# Designing a minibinder against a Lactobacillus helix-turn-helix regulator

The surface covered by this binder is a long, mostly helical face of a helix-turn-helix transcriptional regulator from Lactobacillus. Hydrophobic side chains run along it, bordered by polar and charged ones. All structures and binding changes described here were computed, and none was measured in the lab.

Target sequence: MDRTNLKNYLKDNYENDQDFAKDFVQCSLNVNTGIAIINLRKKMGLTREEFARYVNMPQATILQIEQGDVDVTTDLLVKLATASKQHIEINFSPIFDE

Starting binder, 89 residues: MRLRISVEDEDGVELEFEVEFEEDLDDLDEDDKKAVVRLLKRVAEETLRLFKLAGVDPKDPEKRKLIKEFAREQIKYYFKKFKEELEEQ

Co-folded model of the target and the binder:
Amino acid sequence: MDRTNLKNYLKDNYENDQDFAKDFVQCSLNVNTGIAIINLRKKMGLTREEFARYVNMPQATILQIEQGDVDVTTDLLVKLATASKQHIEINFSPIFDE
Amino acid sequence: MRLRISVEDEDGVELEFEVEFEEDLDDLDEDDKKAVVRLLKRVAEETLRLFKLAGVDPKDPEKRKLIKEFAREQIKYYFKKFKEELEEQ
Repeated sequence: MDRTNLKNYLKDNYENDQDFAKDFVQCSLNVNTGIAIINLRKKMGLTREEFARYVNMPQATILQIEQGDVDVTTDLLVKLATASKQHIEINFSPIFDE
Repeated sequence: MRLRISVEDEDGVELEFEVEFEEDLDDLDEDDKKAVVRLLKRVAEETLRLFKLAGVDPKDPEKRKLIKEFAREQIKYYFKKFKEELEEQ
């Protein structure tokens, strides 16, 4: 089974299983949020401890977010954005491209 | 850069593989480097979990090889995205 067949297998499950589709998208959101927070903190010139203090959240929680270990919710994104004085920009793209 | 990724699920199934990148993390301190590496490991963990949910048996050597290949692709994608976003103005 080559890589094309494996991508088709995941696509079939995404299209036919709503719980699978939800988990697939949630995973992507969690990882992308981690990337965004690491990059935001670095651009602000803050250590994780300093950023955690700035947004009034535990440092351990910031680390979990950065590591993709938190199921991200809209509430979490809004809390992070408001505390760090950031806008949220959202772009949707196809999950399975060619 | 080259990373060795090792993940184990709750059933004791282990995936171990290497990923090569065209860039490195030398611009990060050790704490940040560890966080990024952990994030990339999370991608592998979630890849394994999602394939299991899709009914793919990771104990099958051919299936395990393909899961590793997919995980490598995903890890490279997110690493590139991280580097690109870090360099944005």

Binder helix 1 ran from target R48, past I35, V31 and F20, to Y9. Helix 2 ran back from target L6 to K43. Each mutant was made from, and compared with, the best design so far, called the template. Substitutions always refer to the binder.

## 1. I67R/F70D/E85P

In helix 2, I67 grazed target L6, F70 packed against target L10, and E85 made a backbone hydrogen bond with target K43. When introduced into the starting binder, I67R/F70D/E85P greatly impaired predicted binding and was discarded. No reliable pose emerged. Charges beside the target's leucines and a proline within a helix were all plausible causes.

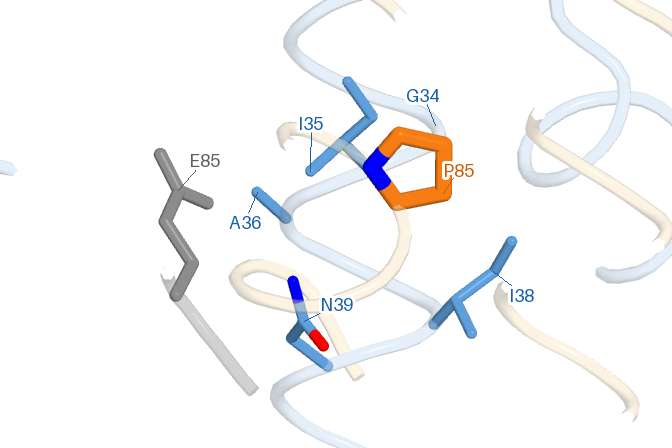
E85P overlaid on the earlier pose near target I35, I38 and N39, with the old side chain gray, the new one orange and target residues blue. Only one of the repeated predictions is pictured each time, with dashes for its possible hydrogen bonds; the text follows the consensus of the predictions, so the two can differ.

## 2. L53R/F70Y

L53, in helix 1, rested on target F20, and F70 on target L10. Relative to the template, L53R/F70Y gave an equivalent predicted binder and was not kept. Both contacts survived, and R53 added a salt bridge to target D23. Such an exposed ion pair may contribute little because water competes for both charges.

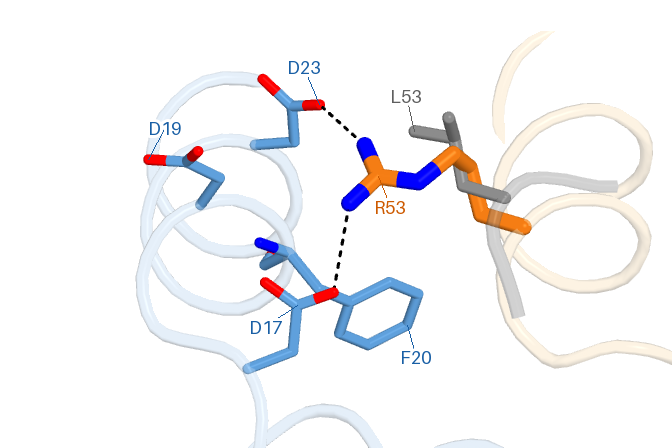
L53R beside target D19, F20 and D23.

## 3. A35L/E46N/L66K

In helix 1, A35 lay just within reach of target E66 and Q67, and E46 touched target C27. In helix 2, L66 met target M1, D2 and L6. The A35L/E46N/L66K variant brought no predicted gain or loss, so the template stayed. L35 packed against target I38, E66 and Q67, N46 retained C27, and K66 retained only L6. Binder D32 lost its salt bridge to target R48, so gains and losses may have cancelled.

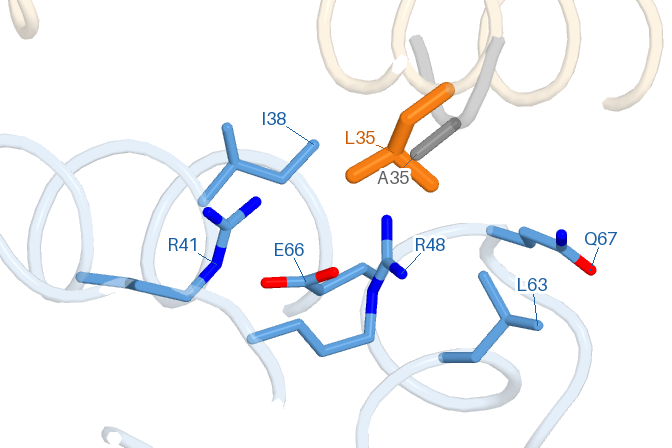
A35L among target I38, R48, E66 and Q67.

## 4. L50N/F70H/E88D

L50, in helix 1, packed against target F20, D23 and F24. F70 contacted target L10, while E88, near the binder's end, brushed target K43. Together, L50N/F70H/E88D had no clear effect on predicted binding and was set aside. N50 still reached both phenylalanines, H70 only skimmed L10, and D88 made no lasting contact. The contacts did not explain why this loss of hydrophobic surface was tolerated.

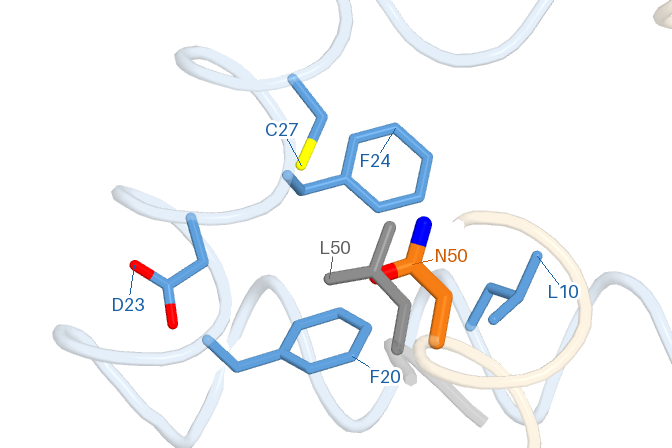
L50N facing target F20, D23 and F24.

## 5. E46N/F70Y

E46 lay against target C27, and F70 against target L10. Compared with the template, E46N/F70Y made a better predicted binder and became the new template. Both residues kept their partners, and binder L50 now also reached target C27. Removing a negative charge near target D23 may have helped, while tyrosine preserved the aromatic ring. Each substitution had already appeared in a neutral mutant, however, so neither could take the credit alone.

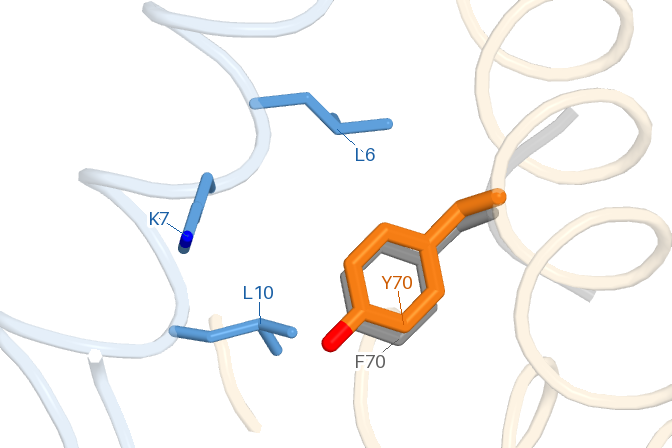
F70Y beside target L6, K7 and L10.

## 6. L39F/L50I

In helix 1, L39 nestled among target V31, G34, I35 and Q67, while L50 covered target F20, D23, F24 and C27. The L39F/L50I variant was dropped, with far worse predicted binding. F39 lost V31 and G34 and reached target I38, and I50 lost D23. The ring may have been too bulky for its site. Isoleucine, branched close to the backbone, may also have fitted the helix less well than leucine or asparagine.

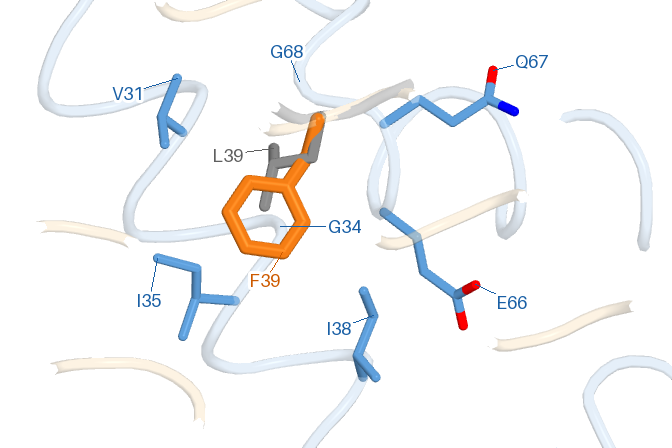
L39F among target V31, G34, I35, I38 and Q67.

## 7. K81R/L86R

Late in helix 2, K81 hydrogen-bonded to target N32, and L86 leaned on target N39 and K42. Introducing K81R/L86R left predicted binding about the same, and the template stood. R81 preserved the hydrogen bond, and R86 kept N39 but lost K42. This edge of the interface seemed to accommodate long polar side chains.

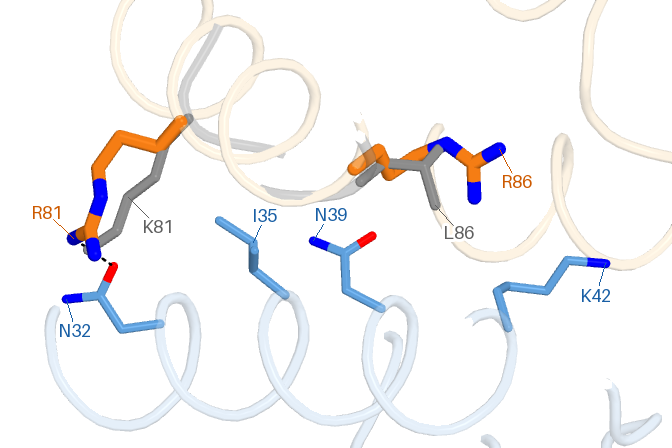
K81R and L86R near target N32, I35, N39 and K42.

## 8. E23Q/D27E/L53R

The binder's loop residues E23 and D27 had no persistent target contact, and L53 sat on target F20. Against the template, E23Q/D27E/L53R was predicted to bind equally well and was not adopted. The loop positions stayed clear of the target. R53 again paired with target D23, suggesting that this salt bridge was not enough to improve the design.

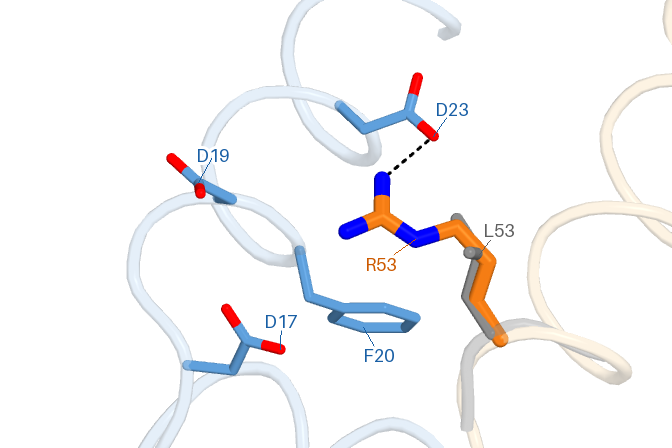
L53R near target D17, F20 and D23.

## 9. R42Q/Y78Q/E85R

R42, in helix 1, lay along target G68 and formed a salt bridge with target D69. In helix 2, Y78 covered target V31 and I35, and E85 grazed target I35, N39 and K43. The R42Q/Y78Q/E85R variant had worse predicted binding and was rejected. Q78 kept its partners and R85 remained marginal, but both Q42 and binder R38 lacked the earlier salt bridges to target D69. Leaving that aspartate unpaired probably hurt, though losing the tyrosine ring may also have mattered.

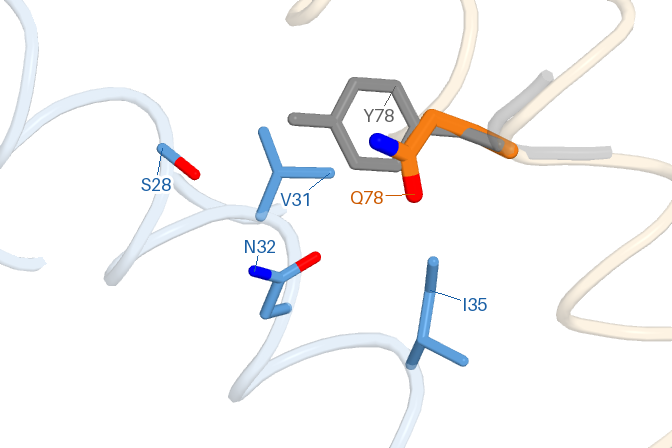
Y78Q over target V31, N32 and I35.

## 10. R42Y/E73F/L86E

R42 paired with target D69, E73 in helix 2 paired with target R3, and L86 touched target N39 and K42. When introduced into the template, R42Y/E73F/L86E impaired predicted binding and was not retained. Y42 packed against target C27, N30, V31 and G68 and hydrogen-bonded to N30. F73 still touched R3, while E86 largely withdrew. The new packing apparently could not offset the lost salt bridges and the weaker contact at position 86.

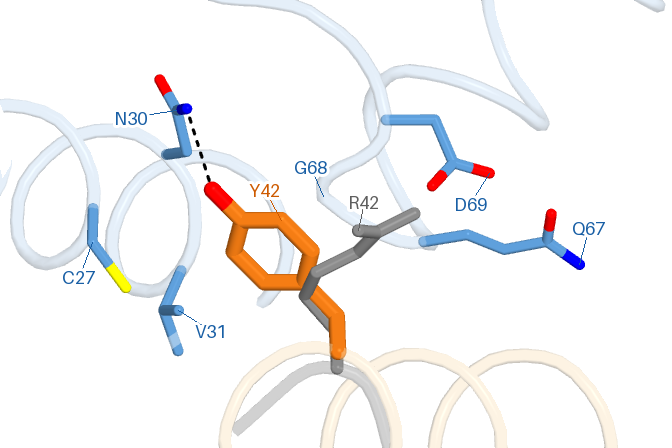
R42Y near target C27, N30, V31, G68 and D69.

## 11. N46H/R49M/V56A

In helix 1, N46 touched target C27 and R49 formed a salt bridge with target D23. V56, in the following loop, met target L6 and Y9. Relative to the template, N46H/R49M/V56A made a poorer predicted binder and was discarded. H46 kept C27, but binder L50 lost it. M49 gave up the salt bridge, and A56 lost L6 while gaining a backbone hydrogen bond with Y9. Looser packing was a possible cause, though no substitution was isolated.

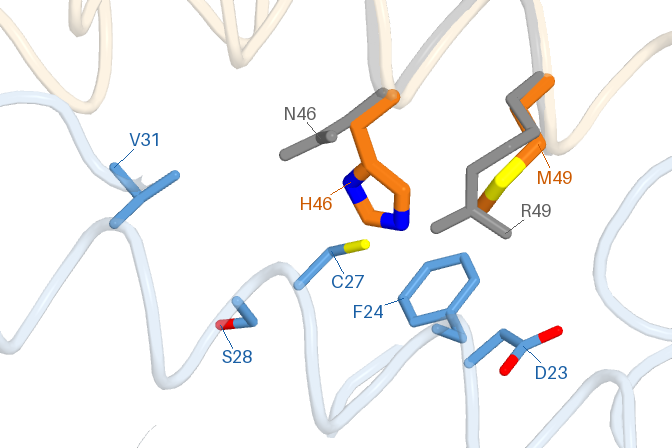
N46H and R49M beside target D23, F24 and C27.

## 12. F51G/L53R/L86H

F51, in helix 1, packed against target L6 and L10, L53 against target F20, and L86 against target N39 and K42. The F51G/L53R/L86H variant was kept as the new template, with better predicted binding. G51 scarcely touched the leucines, R53 paired with target D23, and H86 hydrogen-bonded to N39 while retaining K42. Binder L66, I67 and Q89 gained packing on target T4, L6 and K43, respectively, although binder R38 and E73 lost their salt bridges.

Glycine usually destabilizes helices, but removing the ring may have let helix 2 settle against the target. Since L53R had twice appeared in neutral mutants, the gain probably required F51G, L86H or both.

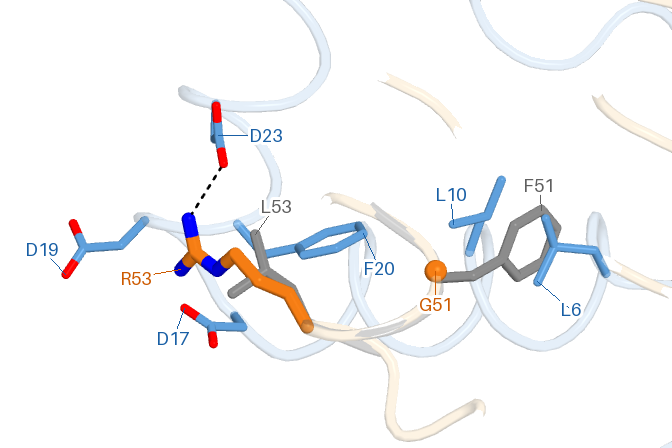
F51G and L53R near target L6, L10, F20 and D23.

## 13. L39F/K81F

L39 occupied its site among target V31, G34, I35 and Q67. K81 hydrogen-bonded to target N32 and touched target I35. In this binder, L39F/K81F weakened predicted binding, so the template remained. F39 lost G34, F81 lost the hydrogen bond, and binder V43 parted from target V31. This second setback involving L39F supported the idea of crowding, although it was never tested alone.

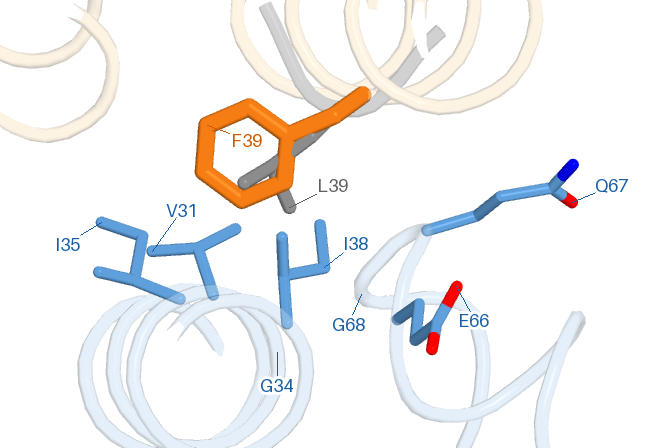
L39F beside target V31, G34, I35 and Q67.

## 14. L39Q/R53N/H86S

L39 packed around target V31 and I35, R53 paired with target D23, and H86 hydrogen-bonded to target N39. Compared with the template, L39Q/R53N/H86S yielded an equivalent predicted binder and was not carried forward. Q39 kept target V31 and Q67 and hydrogen-bonded to the backbone of target E66. N53 retained only target F20, and S86 hardly reached N39. Flexible glutamine seemed to fit where phenylalanine had not, and the polar contacts at 53 and 86 appeared dispensable in this combination.

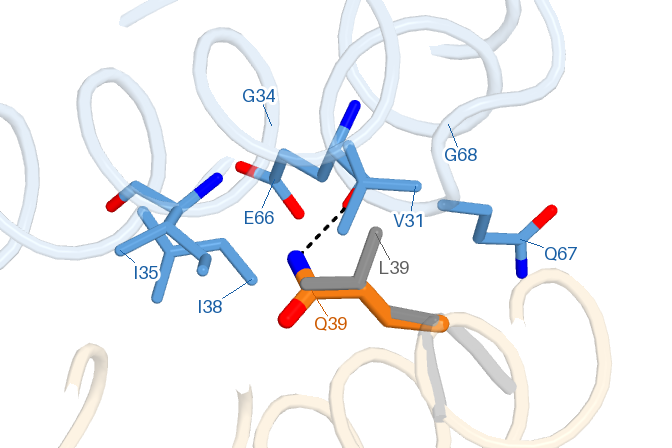
L39Q near target V31, E66 and Q67.

## 15. V36Q/R42K/R49M

In helix 1, V36 touched target I38, while R42 and R49 formed salt bridges with target D69 and D23, respectively. The V36Q/R42K/R49M variant was predicted to be neither better nor worse, and the template was unchanged. Q36 only brushed I38 and M49 lost its salt bridge, but the binder's new lysine still paired with D69. Unlike glutamine or tyrosine, it preserved the positive charge, which likely mattered at position 42. Binder R53 may have compensated at target D23.

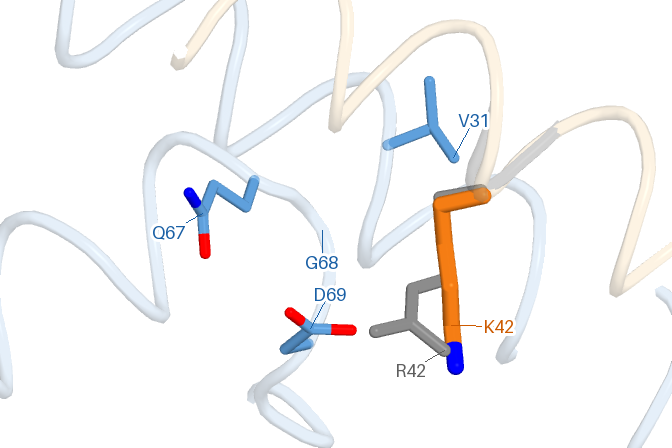
R42K beside target G68 and D69.

## 16. A35R/N46S/L50V

A35 lay at the fringe of target R48, E66 and Q67. N46 touched target C27, and L50 spanned target F20, D23, F24 and C27. When introduced into the template, A35R/N46S/L50V severely impaired predicted binding and was rejected. R35 hydrogen-bonded to Q67 but placed its positive charge beside R48. S46 kept C27, while V50 lost D23 and C27 and reached target L10. Charge repulsion and another β-branched residue at position 50 were both plausible causes.

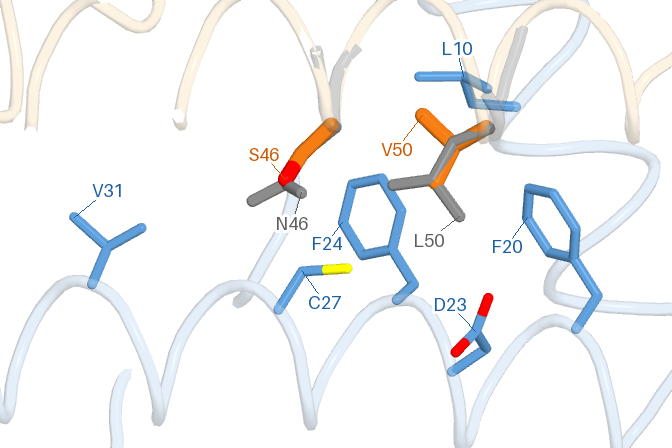
N46S and L50V near target F20, D23, F24 and C27.

## The resulting design

The best design was mutant 12, which carried E46N/F51G/L53R/F70Y/L86H relative to the start. It was predicted to bind better than the starting binder, with a confidently modelled interface.

Final sequence: MRLRISVEDEDGVELEFEVEFEEDLDDLDEDDKKAVVRLLKRVAENTLRLGKRAGVDPKDPEKRKLIKEYAREQIKYYFKKFKEEHEEQ

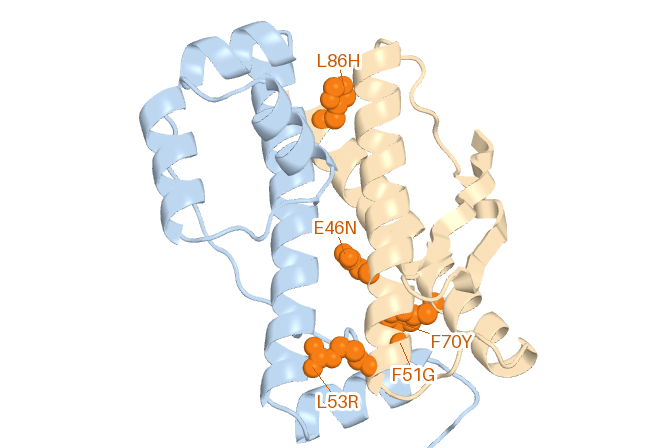
The final complex, with the target pale blue, the binder pale orange and the substituted side chains as orange spheres.

## What this target wants

Because substitutions came in groups, these preferences remain inferences. The predictions favored a hydrophobic center, with binder L39, V43, Y78 and F82 around target V31, I35 and I38, and binder L50 on target F20 and F24. Glutamine at 39 and asparagine at 50 were tolerated. They also favored arginine or lysine at 42, facing target D69. Binder D31 and D32, never varied, paired with the basic patch around target R48.

The favored combination included asparagine at 46 against target C27, tyrosine at 70 on target L6 and L10, and glycine at 51. Position 81 suited a hydrogen-bond donor for target N32, while 53 and 86 accepted several side chains.

The predictions argued against phenylalanine at 39, β-branching at 50, loss of the positive charge at 42 and arginine at 35. Charges facing target L6 and L10 from positions 67 and 70, and proline in helix 2, were also suspect.